The starting design is a 74-residue minibinder that lays two helices against a β-sheet and neighboring loops of its target, an acylphosphatase from Drosophilinae flies. Every structure and every effect on binding described here is computed, not measured.

Target sequence: MISKITKKPKLKQPATAISKSSTLASAPEDPKQIFSTVFEVFGTVQGVYFRKHTQSKAKQLGINGWCMNTKQGTVKGVIEGNLDKLNEMRHWLQHKGSPRSIIEKAVFSTNEPLPIHNFGTFTIRR

Starting binder: QKLKKEKKKKKKKRNKRLMAFLRLLYAFYKPILDDLQAEAAAAGGAGAEEDEDIAFIKKMLRKIERQLKRLRAQ

This is the structural model for those sequences.
């Protein structure tokens, strides 16, 4: 039923508990609580301006951190921000990316609460 | 006192979670450093200025190690 899941939320709302592992796992969040997570994105993500678009999206969302190309052909990095914006950033990394990118998968660590941001902005390392 | 015990237990649990995350971060950063150092060695050898990204990753690893040491001492 993979092809019908994206359609169903607009027609009639049947059972929808299939793909929500990260949004309902914990107690109500403080909307200002900062979390940190690390990520790696697999696919056609080097040589397609993926890091530049990642930086732009992160800045748009107020996400701090950094990203870099790896020797293995992936993009790795760190993102930190409040949970709502972090969820938006993760969705973008999993499903959107740069116009010419092809995302096969994105992997994330658990969220770790931070008292304050570790980084002042979002940078590209390599 | 019972309240002091609850605060100490909560701090210990938080410290265990943070230590686990720091170990994850170490496993995340260490391979990056190894790859960058291997690339630098292949490209021209030692003695040149250290790459800015190598220095950055080393800084991150040093921070992780210091935090782990601090938490273990508690």
């Amino acid at each position: 039923m993979i092809s019908k899941i994206t359609k169903k939320p607009k027609l009639k709302q049947p059972a929808t508990a299939i793909s929500k592992s990260s949004t309902l796992a914990s107690a109500p969040e403080d909307p200002k609580q900062i979390f940190s997570t690390v990520f790696e994105v697999f696919g056609t993500v080097q040589g397609v301006y993926f890091r530049k678009h990642t930086q732009s999206k992160a800045k748009q969302l107020g996400i701090n951190g950094w990203c870099m190309n790896t020797k293995q052909g992936t993009v790795k990095g760190v993102i930190e921000g409040n949970l709502d914006k972090l969820n938006e950033m993760r969705h973008w990394l999993q499903h959107k990316g740069s116009p010419r990118s092809i995302i096969e998968k994105a992997v994330f660590s658990t969220n770790e609460p931070l008292p304050i941001h570790n980084f002042g902005t979002f940078t590209i390392r390599r | 006192q019972k309240l002091k015990k609850e605060k100490k237990k909560k701090k210990k649990k938080r410290n265990k979670r943070l230590m686990a995350f720091l170990r994850l971060l170490y496993a995340f950063y260490k391979p990056i450093l190894d790859d960058l150092q291997a690339e630098a060695a292949a490209a021209g050898g030692a003695g040149a200025e250290e790459d800015e990204d190598i220095a950055f990753i080393k800084k991150m690893l040093r921070k992780i190690e210091r935090q782990l040491k601090r938490l273990r001492a508690q």

From the binder's first helix, F28, Y29 and I32 rest on a patch of sheet formed by target V38, W66, M68, K76 and G77, while R17 pairs with target E112. From the second helix, F56 lies against target W66, F119 and R125, and the acidic D51, E52 and D53 meet the target's terminal arginines, R125 and R126. Each mutant is compared with the parent sequence, meaning the best design so far.

The first mutant is F28I/D35A/L36Y. In the parent sequence, F28 covers target V38, W66, K76 and G77, D35 hydrogen-bonds to target Q72, and L36 leans on target R126. The combination is predicted to destabilize the complex severely, and the binder has no reliable placement. A flat ring and a hydrogen bond disappear together, so the loss cannot be assigned to one position.

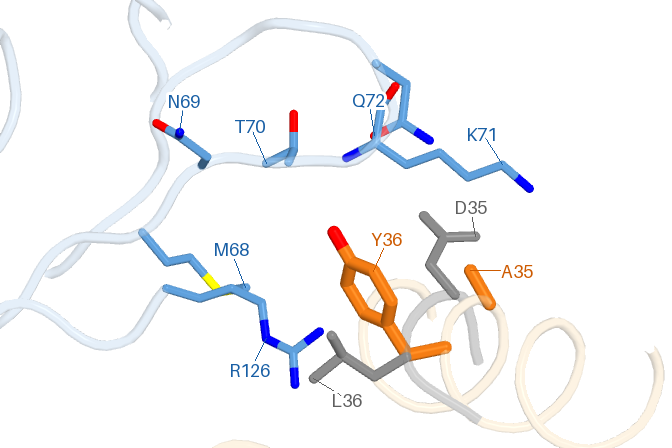
L36Y and D35A near target K71, Q72 and R126, with old side chains in gray, new ones in orange and target residues in blue. Throughout, dashed lines are the polar contacts of just the one model drawn; the description keeps to bonds found in a majority of the models.

L24N/D53S/F56W changes the leucine against target S109, the aspartate paired with target R125 and R126, and the phenylalanine beside target W66 and F119. This mutant is predicted to bind far more weakly, with no dependable docking. Lost nonpolar surface, lost charge and an oversized ring are all possible causes.

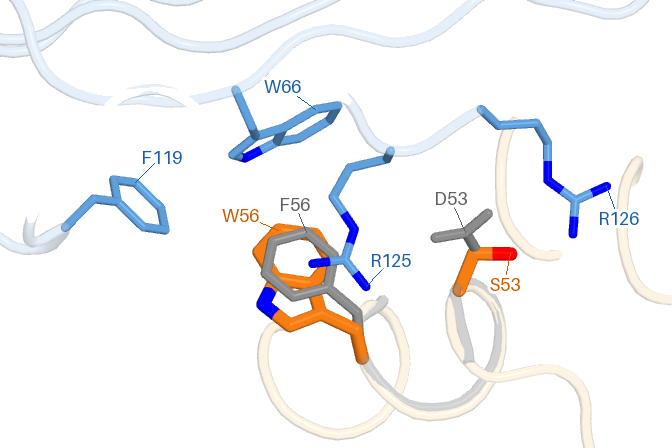
F56W and D53S with target W66, F119, R125 and R126.

In F21R/D51Q/F56D, the residues replaced are F21, which lies on target E112, D51, which forms a salt bridge with target R126, and again F56. A large destabilization is predicted, and the binder's position becomes uncertain. Aspartate is probably a poor neighbor for the target's aromatic rings, though the other mutations may contribute.

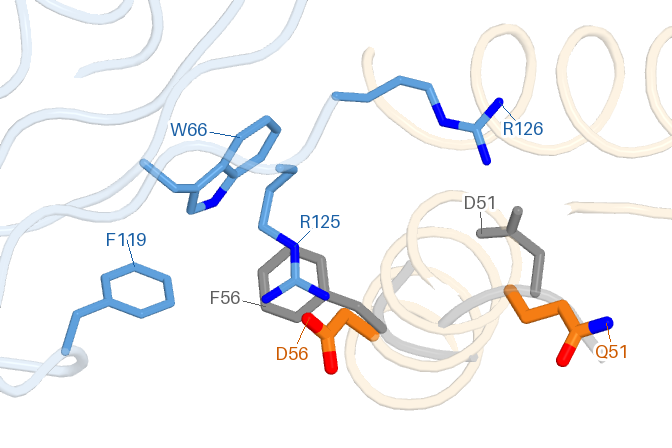
F56D and D51Q beside target W66, F119, R125 and R126.

L18N/F21V/L24F alters one stretch of the first helix, where L18 grazes target E112, F21 rests on that same glutamate, and L24 meets target S109. Predicted binding is much weaker, and no clear arrangement emerges. Shrinking one side chain while enlarging another a turn away may spoil the fit of this helical face.

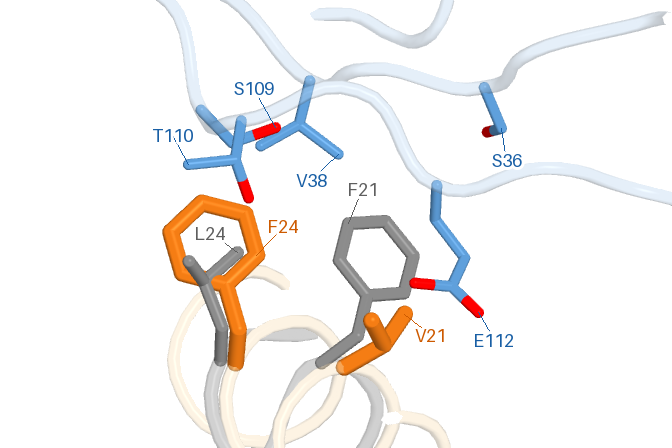
F21V and L24F among target S36, V38, S109 and E112.

D35L replaces only the aspartate that hydrogen-bonds to target Q72. It is predicted to destabilize the complex greatly, leaving the binding mode unresolved. Leucine cannot make that bond, and a nonpolar group may be ill suited to the polar loop holding target K71 and Q72.

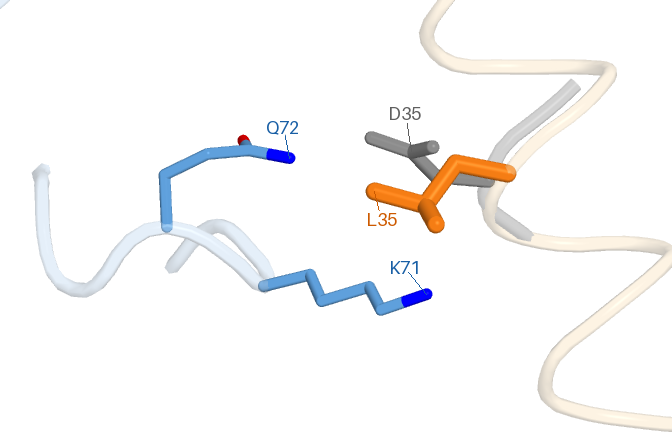
D35L next to target K71 and Q72.

F21R/L36E puts charges in place of the phenylalanine on target E112 and the leucine on target R126. Predicted binding is essentially unchanged, and the parent sequence is retained. The binder sits differently, however: R21 has no lasting partner, and E36 hydrogen-bonds to target Y49. On paper, these charges complement target E112 and R126, yet neither pair forms, which shows why the pose needs checking even when the outcome holds steady.

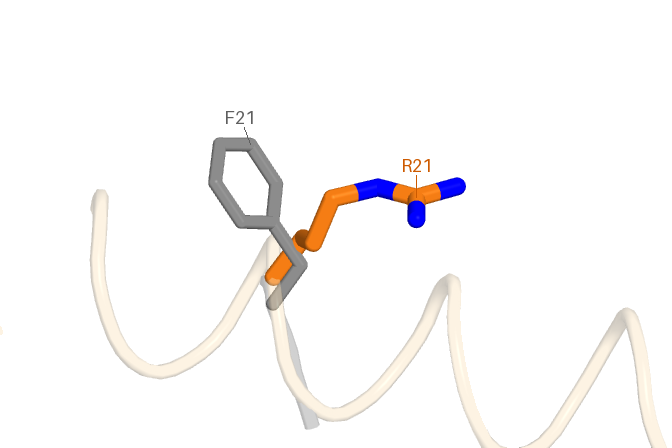
F21R, with no target residue near enough to be drawn.

F21Y/D35I/D53E involves the binder's contacts with target E112, Q72 and the terminal arginines, respectively. The mutant is predicted to bind more weakly. It also adopts another pose, in which Y21 has no consistent contact and I35 only brushes target R100. E53 lies against target G47 and Y49, hydrogen-bonds to the backbone of the latter, and pairs with target R51. With the binder relocated, little can be inferred about how each mutation would fit the original site.

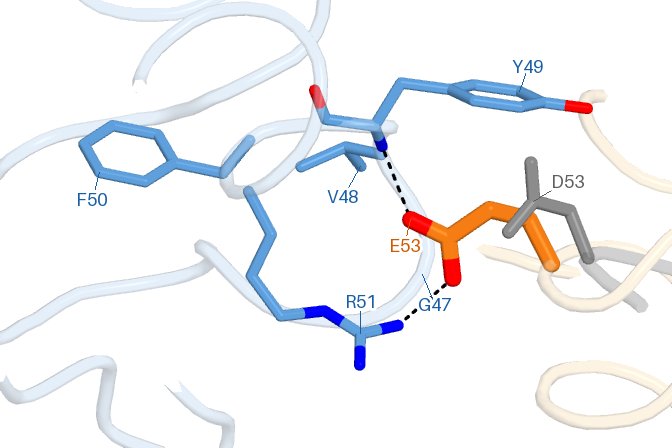
D53E with target G47, V48, Y49, F50 and R51.

L24P/F28Q/Y29V removes the leucine on target S109, the ring over target V38 and G77, and the tyrosine against target W66. The complex is predicted to be far less stable, and the binder finds no definite seat. Proline tends to break a helix, and two aromatic side chains are lost as well, so several explanations are plausible.

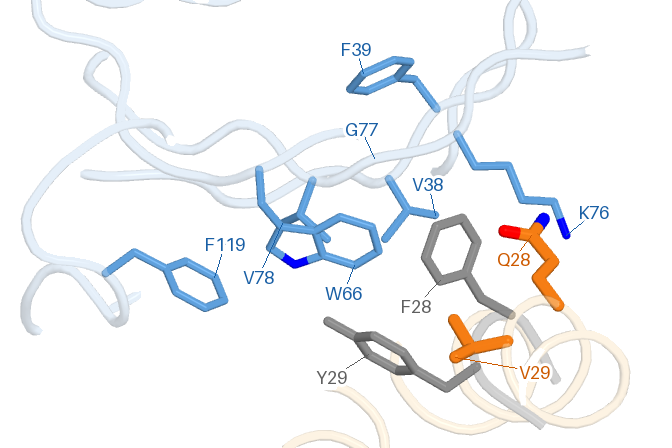
F28Q and Y29V facing target V38, W66, K76 and G77.

L25Q/F28L/D35S changes L25, which just reaches target V38, along with F28 on the sheet and D35 at target Q72. Here the prediction is much weaker binding, without a trustworthy pose. Leucine keeps position 28 hydrophobic but may not cover what the ring did, although the accompanying mutations prevent a firm conclusion.

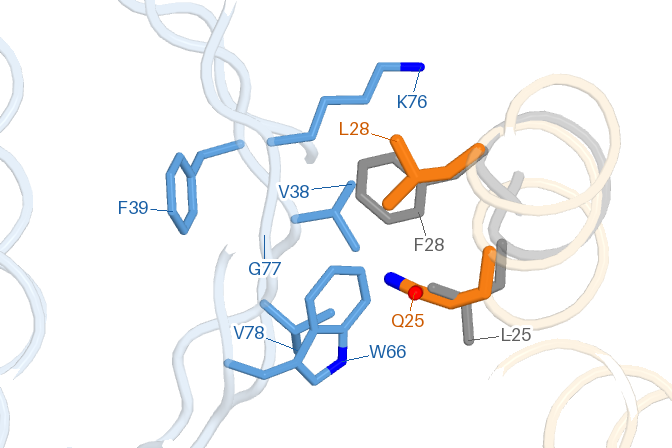
F28L and L25Q near target V38, W66, G77 and V78.

L24N now tests the side chain on target S109 by itself. This mutation is predicted to destabilize the complex strongly, and the docking becomes ambiguous. Asparagine is close to leucine in size but is polar and less favorable in a helix, so the position probably benefits from leucine's nonpolar surface, its helical preference, or both.

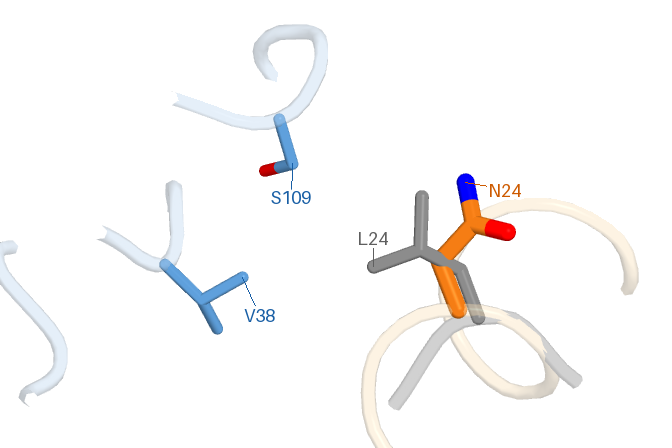
L24N beside target V38 and S109.

I32A trims the isoleucine that sits against target M68 and K76. The mutant is predicted to bind far more weakly and has no well-defined pose. Alanine suits a helix, so lost packing is the likelier cause: a methyl group can hardly reach the methionine and the hydrocarbon stem of the lysine.

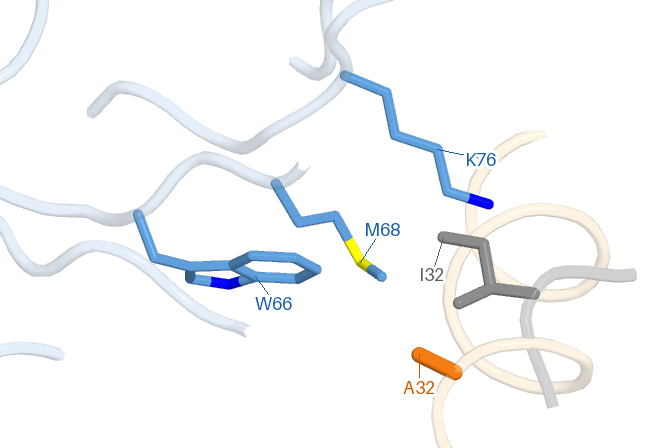
I32A with target W66, M68 and K76.

M60Q swaps a second-helix methionine that makes only glancing contact with target F119. It is predicted to stabilize the complex and becomes the new parent sequence. Q60 touches target F119 just as lightly, so the contacts do not explain the gain. A polar side chain of similar length may simply suit the edge of the interface better.

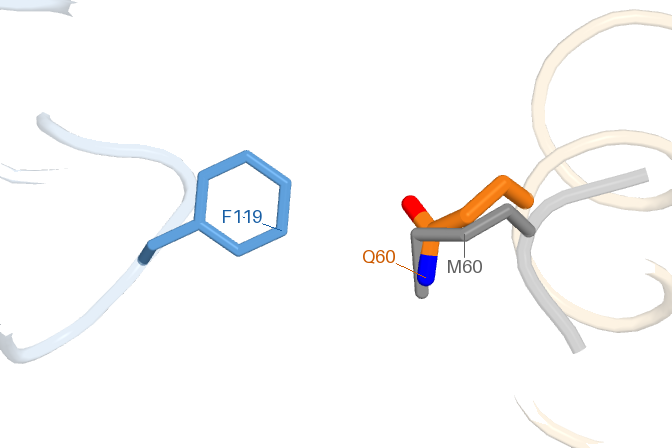
M60Q next to target F119.

F28I, on the M60Q background, isolates the ring that spans target V38, W66, K76 and G77. A steep drop in binding is predicted, and the binder can no longer be placed with confidence. Glycine has no side chain, so target G77 leaves a shallow floor that a flat ring can cover. Isoleucine, shorter and branched, probably cannot, a reading consistent with the earlier leucine and glutamine mutants.

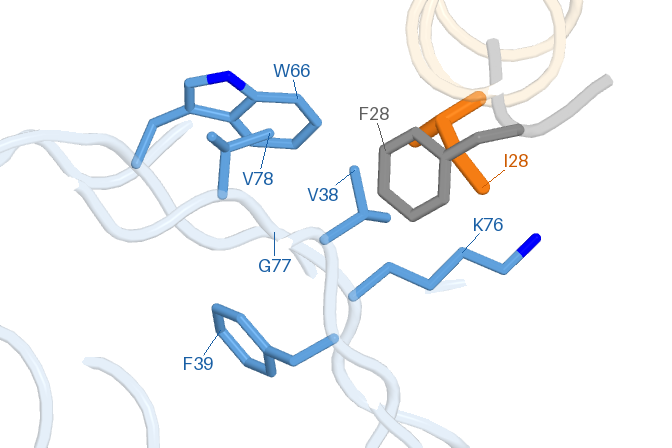
F28I over target V38, W66, K76, G77 and V78.

L25W/Q60V changes two residues with marginal contacts, to target V38 and F119 respectively. The pair is predicted to destabilize the complex heavily, with no settled binding mode. Tryptophan may be too bulky for its space and valine is a poor helix former, but their effects cannot be separated.

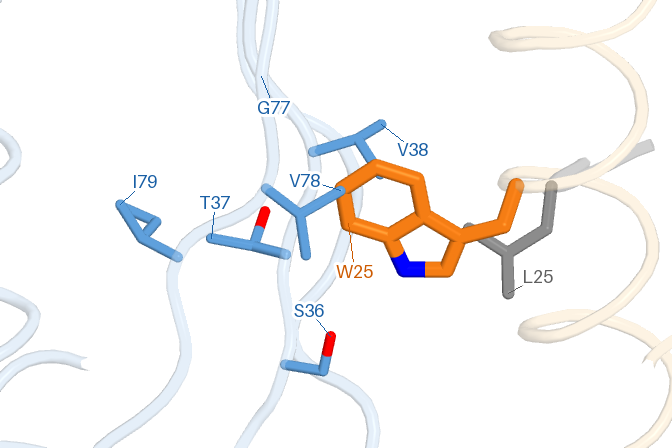
L25W near target S36, T37, V38 and V78.

D35Y/F56L/I57G replaces the partner of target Q72, the ring against target W66, F119 and R125, and an isoleucine at the fringe of target W66. This mutant is predicted to bind much more weakly, and its orientation is uncertain. Besides giving up those contacts, it puts a flexible glycine into the second helix, which may loosen it.

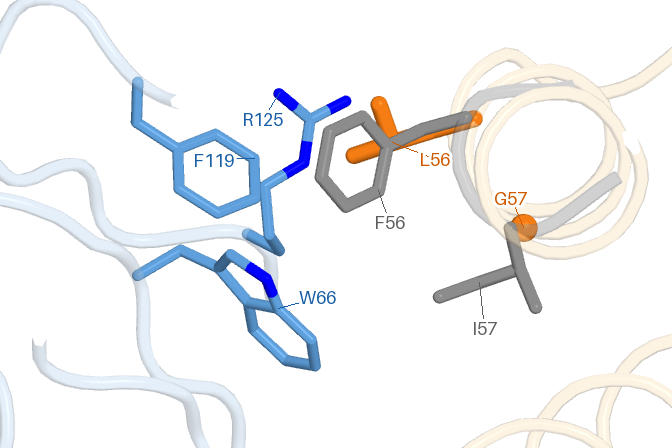
F56L and I57G with target W66, F119 and R125.

D51E adds one methylene group to the aspartate that forms a salt bridge with target R126. The predicted result is a sharply destabilized complex with no reliable pose. Because the charge is preserved, the contacts offer no clear explanation, though the extra reach may be awkward in this particular parent sequence.

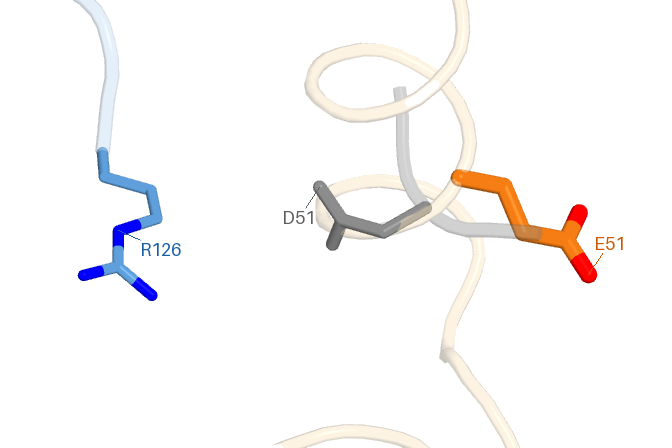
D51E beside target R126.

F21Y/D53N/L61M acts on F21, which in the current parent sequence lies against target S36 and E112, on D53, which pairs with target R125 and R126, and on L61, which has no persistent target contact. The mutant is predicted to bind more tightly, and all three mutations are carried forward.

Y21 keeps the ring's contacts, reaches target L114, and hydrogen-bonds to target S36 and the backbone of target T37. N53 trades the salt bridges for a hydrogen bond to target R125 and contact with target M68, while M61 stays clear of the target. Binder I57 and Q60 also settle onto target W66 and F119, respectively. The tyrosine hydroxyl is an appealing explanation, but it is not tested alone, and F21Y also appeared in a mutant predicted to bind more weakly, so the credit belongs to the set.

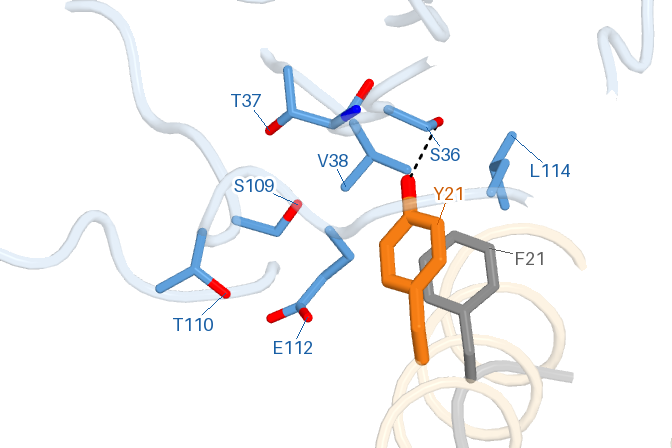
F21Y among target S36, T37, E112 and L114.

F56L is tried singly in this new parent sequence, where the phenylalanine still contacts target W66, F119 and R125. It is predicted to destabilize the complex profoundly, and no convincing pose remains. The site probably needs a ring of this size to nestle among two aromatics and an arginine, which also fits the mutants that carried aspartate or the larger tryptophan here.

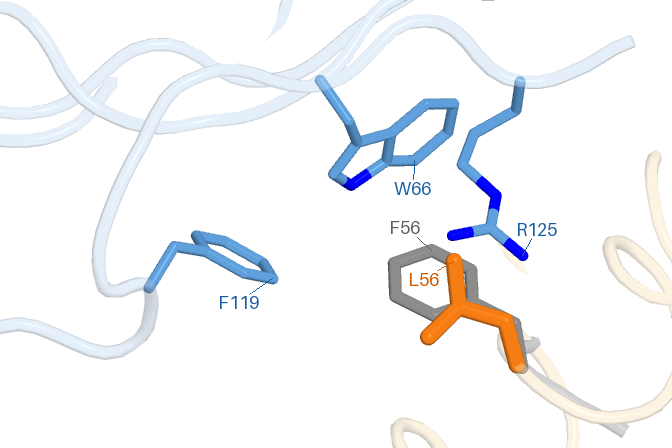
F56L facing target W66, F119 and R125.

E49D/D51E shortens one acidic side chain of the binder and lengthens another, neither of which holds a regular target contact in the current parent sequence. Together they are predicted to stabilize the complex, and both are kept. D49 lightly touches target R126, and E51 remains unpaired. Elsewhere, binder L24 gains contact with target V38, and D35 loses its hydrogen bond to target Q72. These shifts do not clearly account for the gain. D51E alone was strongly unfavorable when position 51 held a salt bridge, so its effect likely depends on the surrounding sequence.

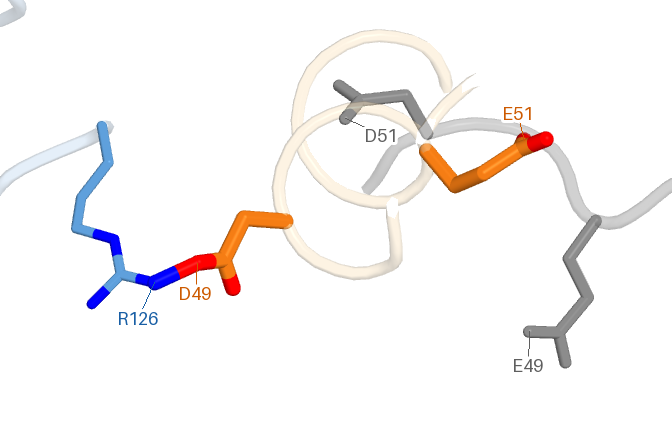
E49D and D51E with target R126.

This mutant is the best design overall. It carries F21Y/E49D/D51E/D53N/M60Q/L61M, has a confidently modelled interface, and is predicted to bind far more tightly than the starting design.

Final binder: QKLKKEKKKKKKKRNKRLMAYLRLLYAFYKPILDDLQAEAAAAGGAGADEEENIAFIKKQMRKIERQLKRLRAQ

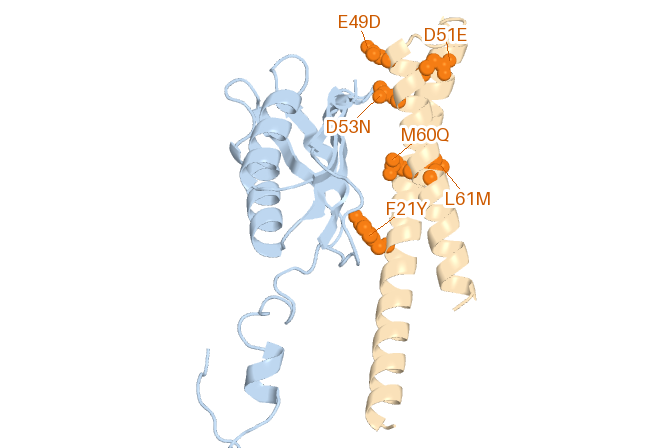
The whole final complex, with the target in pale blue, the binder in pale orange and the side chains that differ from the start as orange spheres.

For this target, the predictions favor a hydrophobic center built on two binder phenylalanines: F28 over target V38, W66, K76, G77 and V78, and F56 among target W66, F119 and R125. L24 and I32 supply aliphatic bulk on either side of F28, against target V38 and S109 and against target K76, respectively. Binder Y29 and I57 complete the packing around target W66, with Y29 also hydrogen-bonding to it.

Around that center, the favored design uses side chains capable of polar contacts. Binder R17 pairs with target E112, Y21 hydrogen-bonds to target S36 and the T37 backbone, N53 hydrogen-bonds to target R125, and Q60 rests on target F119. Of these, only the glutamine is shown to help on its own. Salt bridges to the target's terminal arginines appear dispensable, since the final design does without them. Aspartate remains the safest choice at binder position 35, as every mutant replacing it fares worse, even though its hydrogen bond is ultimately lost.

The predictions argue against swapping either central ring for an aliphatic side chain, making binder position 24 polar, shrinking position 32 to alanine, or putting leucine at position 35. Proline and glycine within the helices also deserve caution, though they appear only in combinations. The gains come from modest changes at the rim while the hydrophobic center stays intact.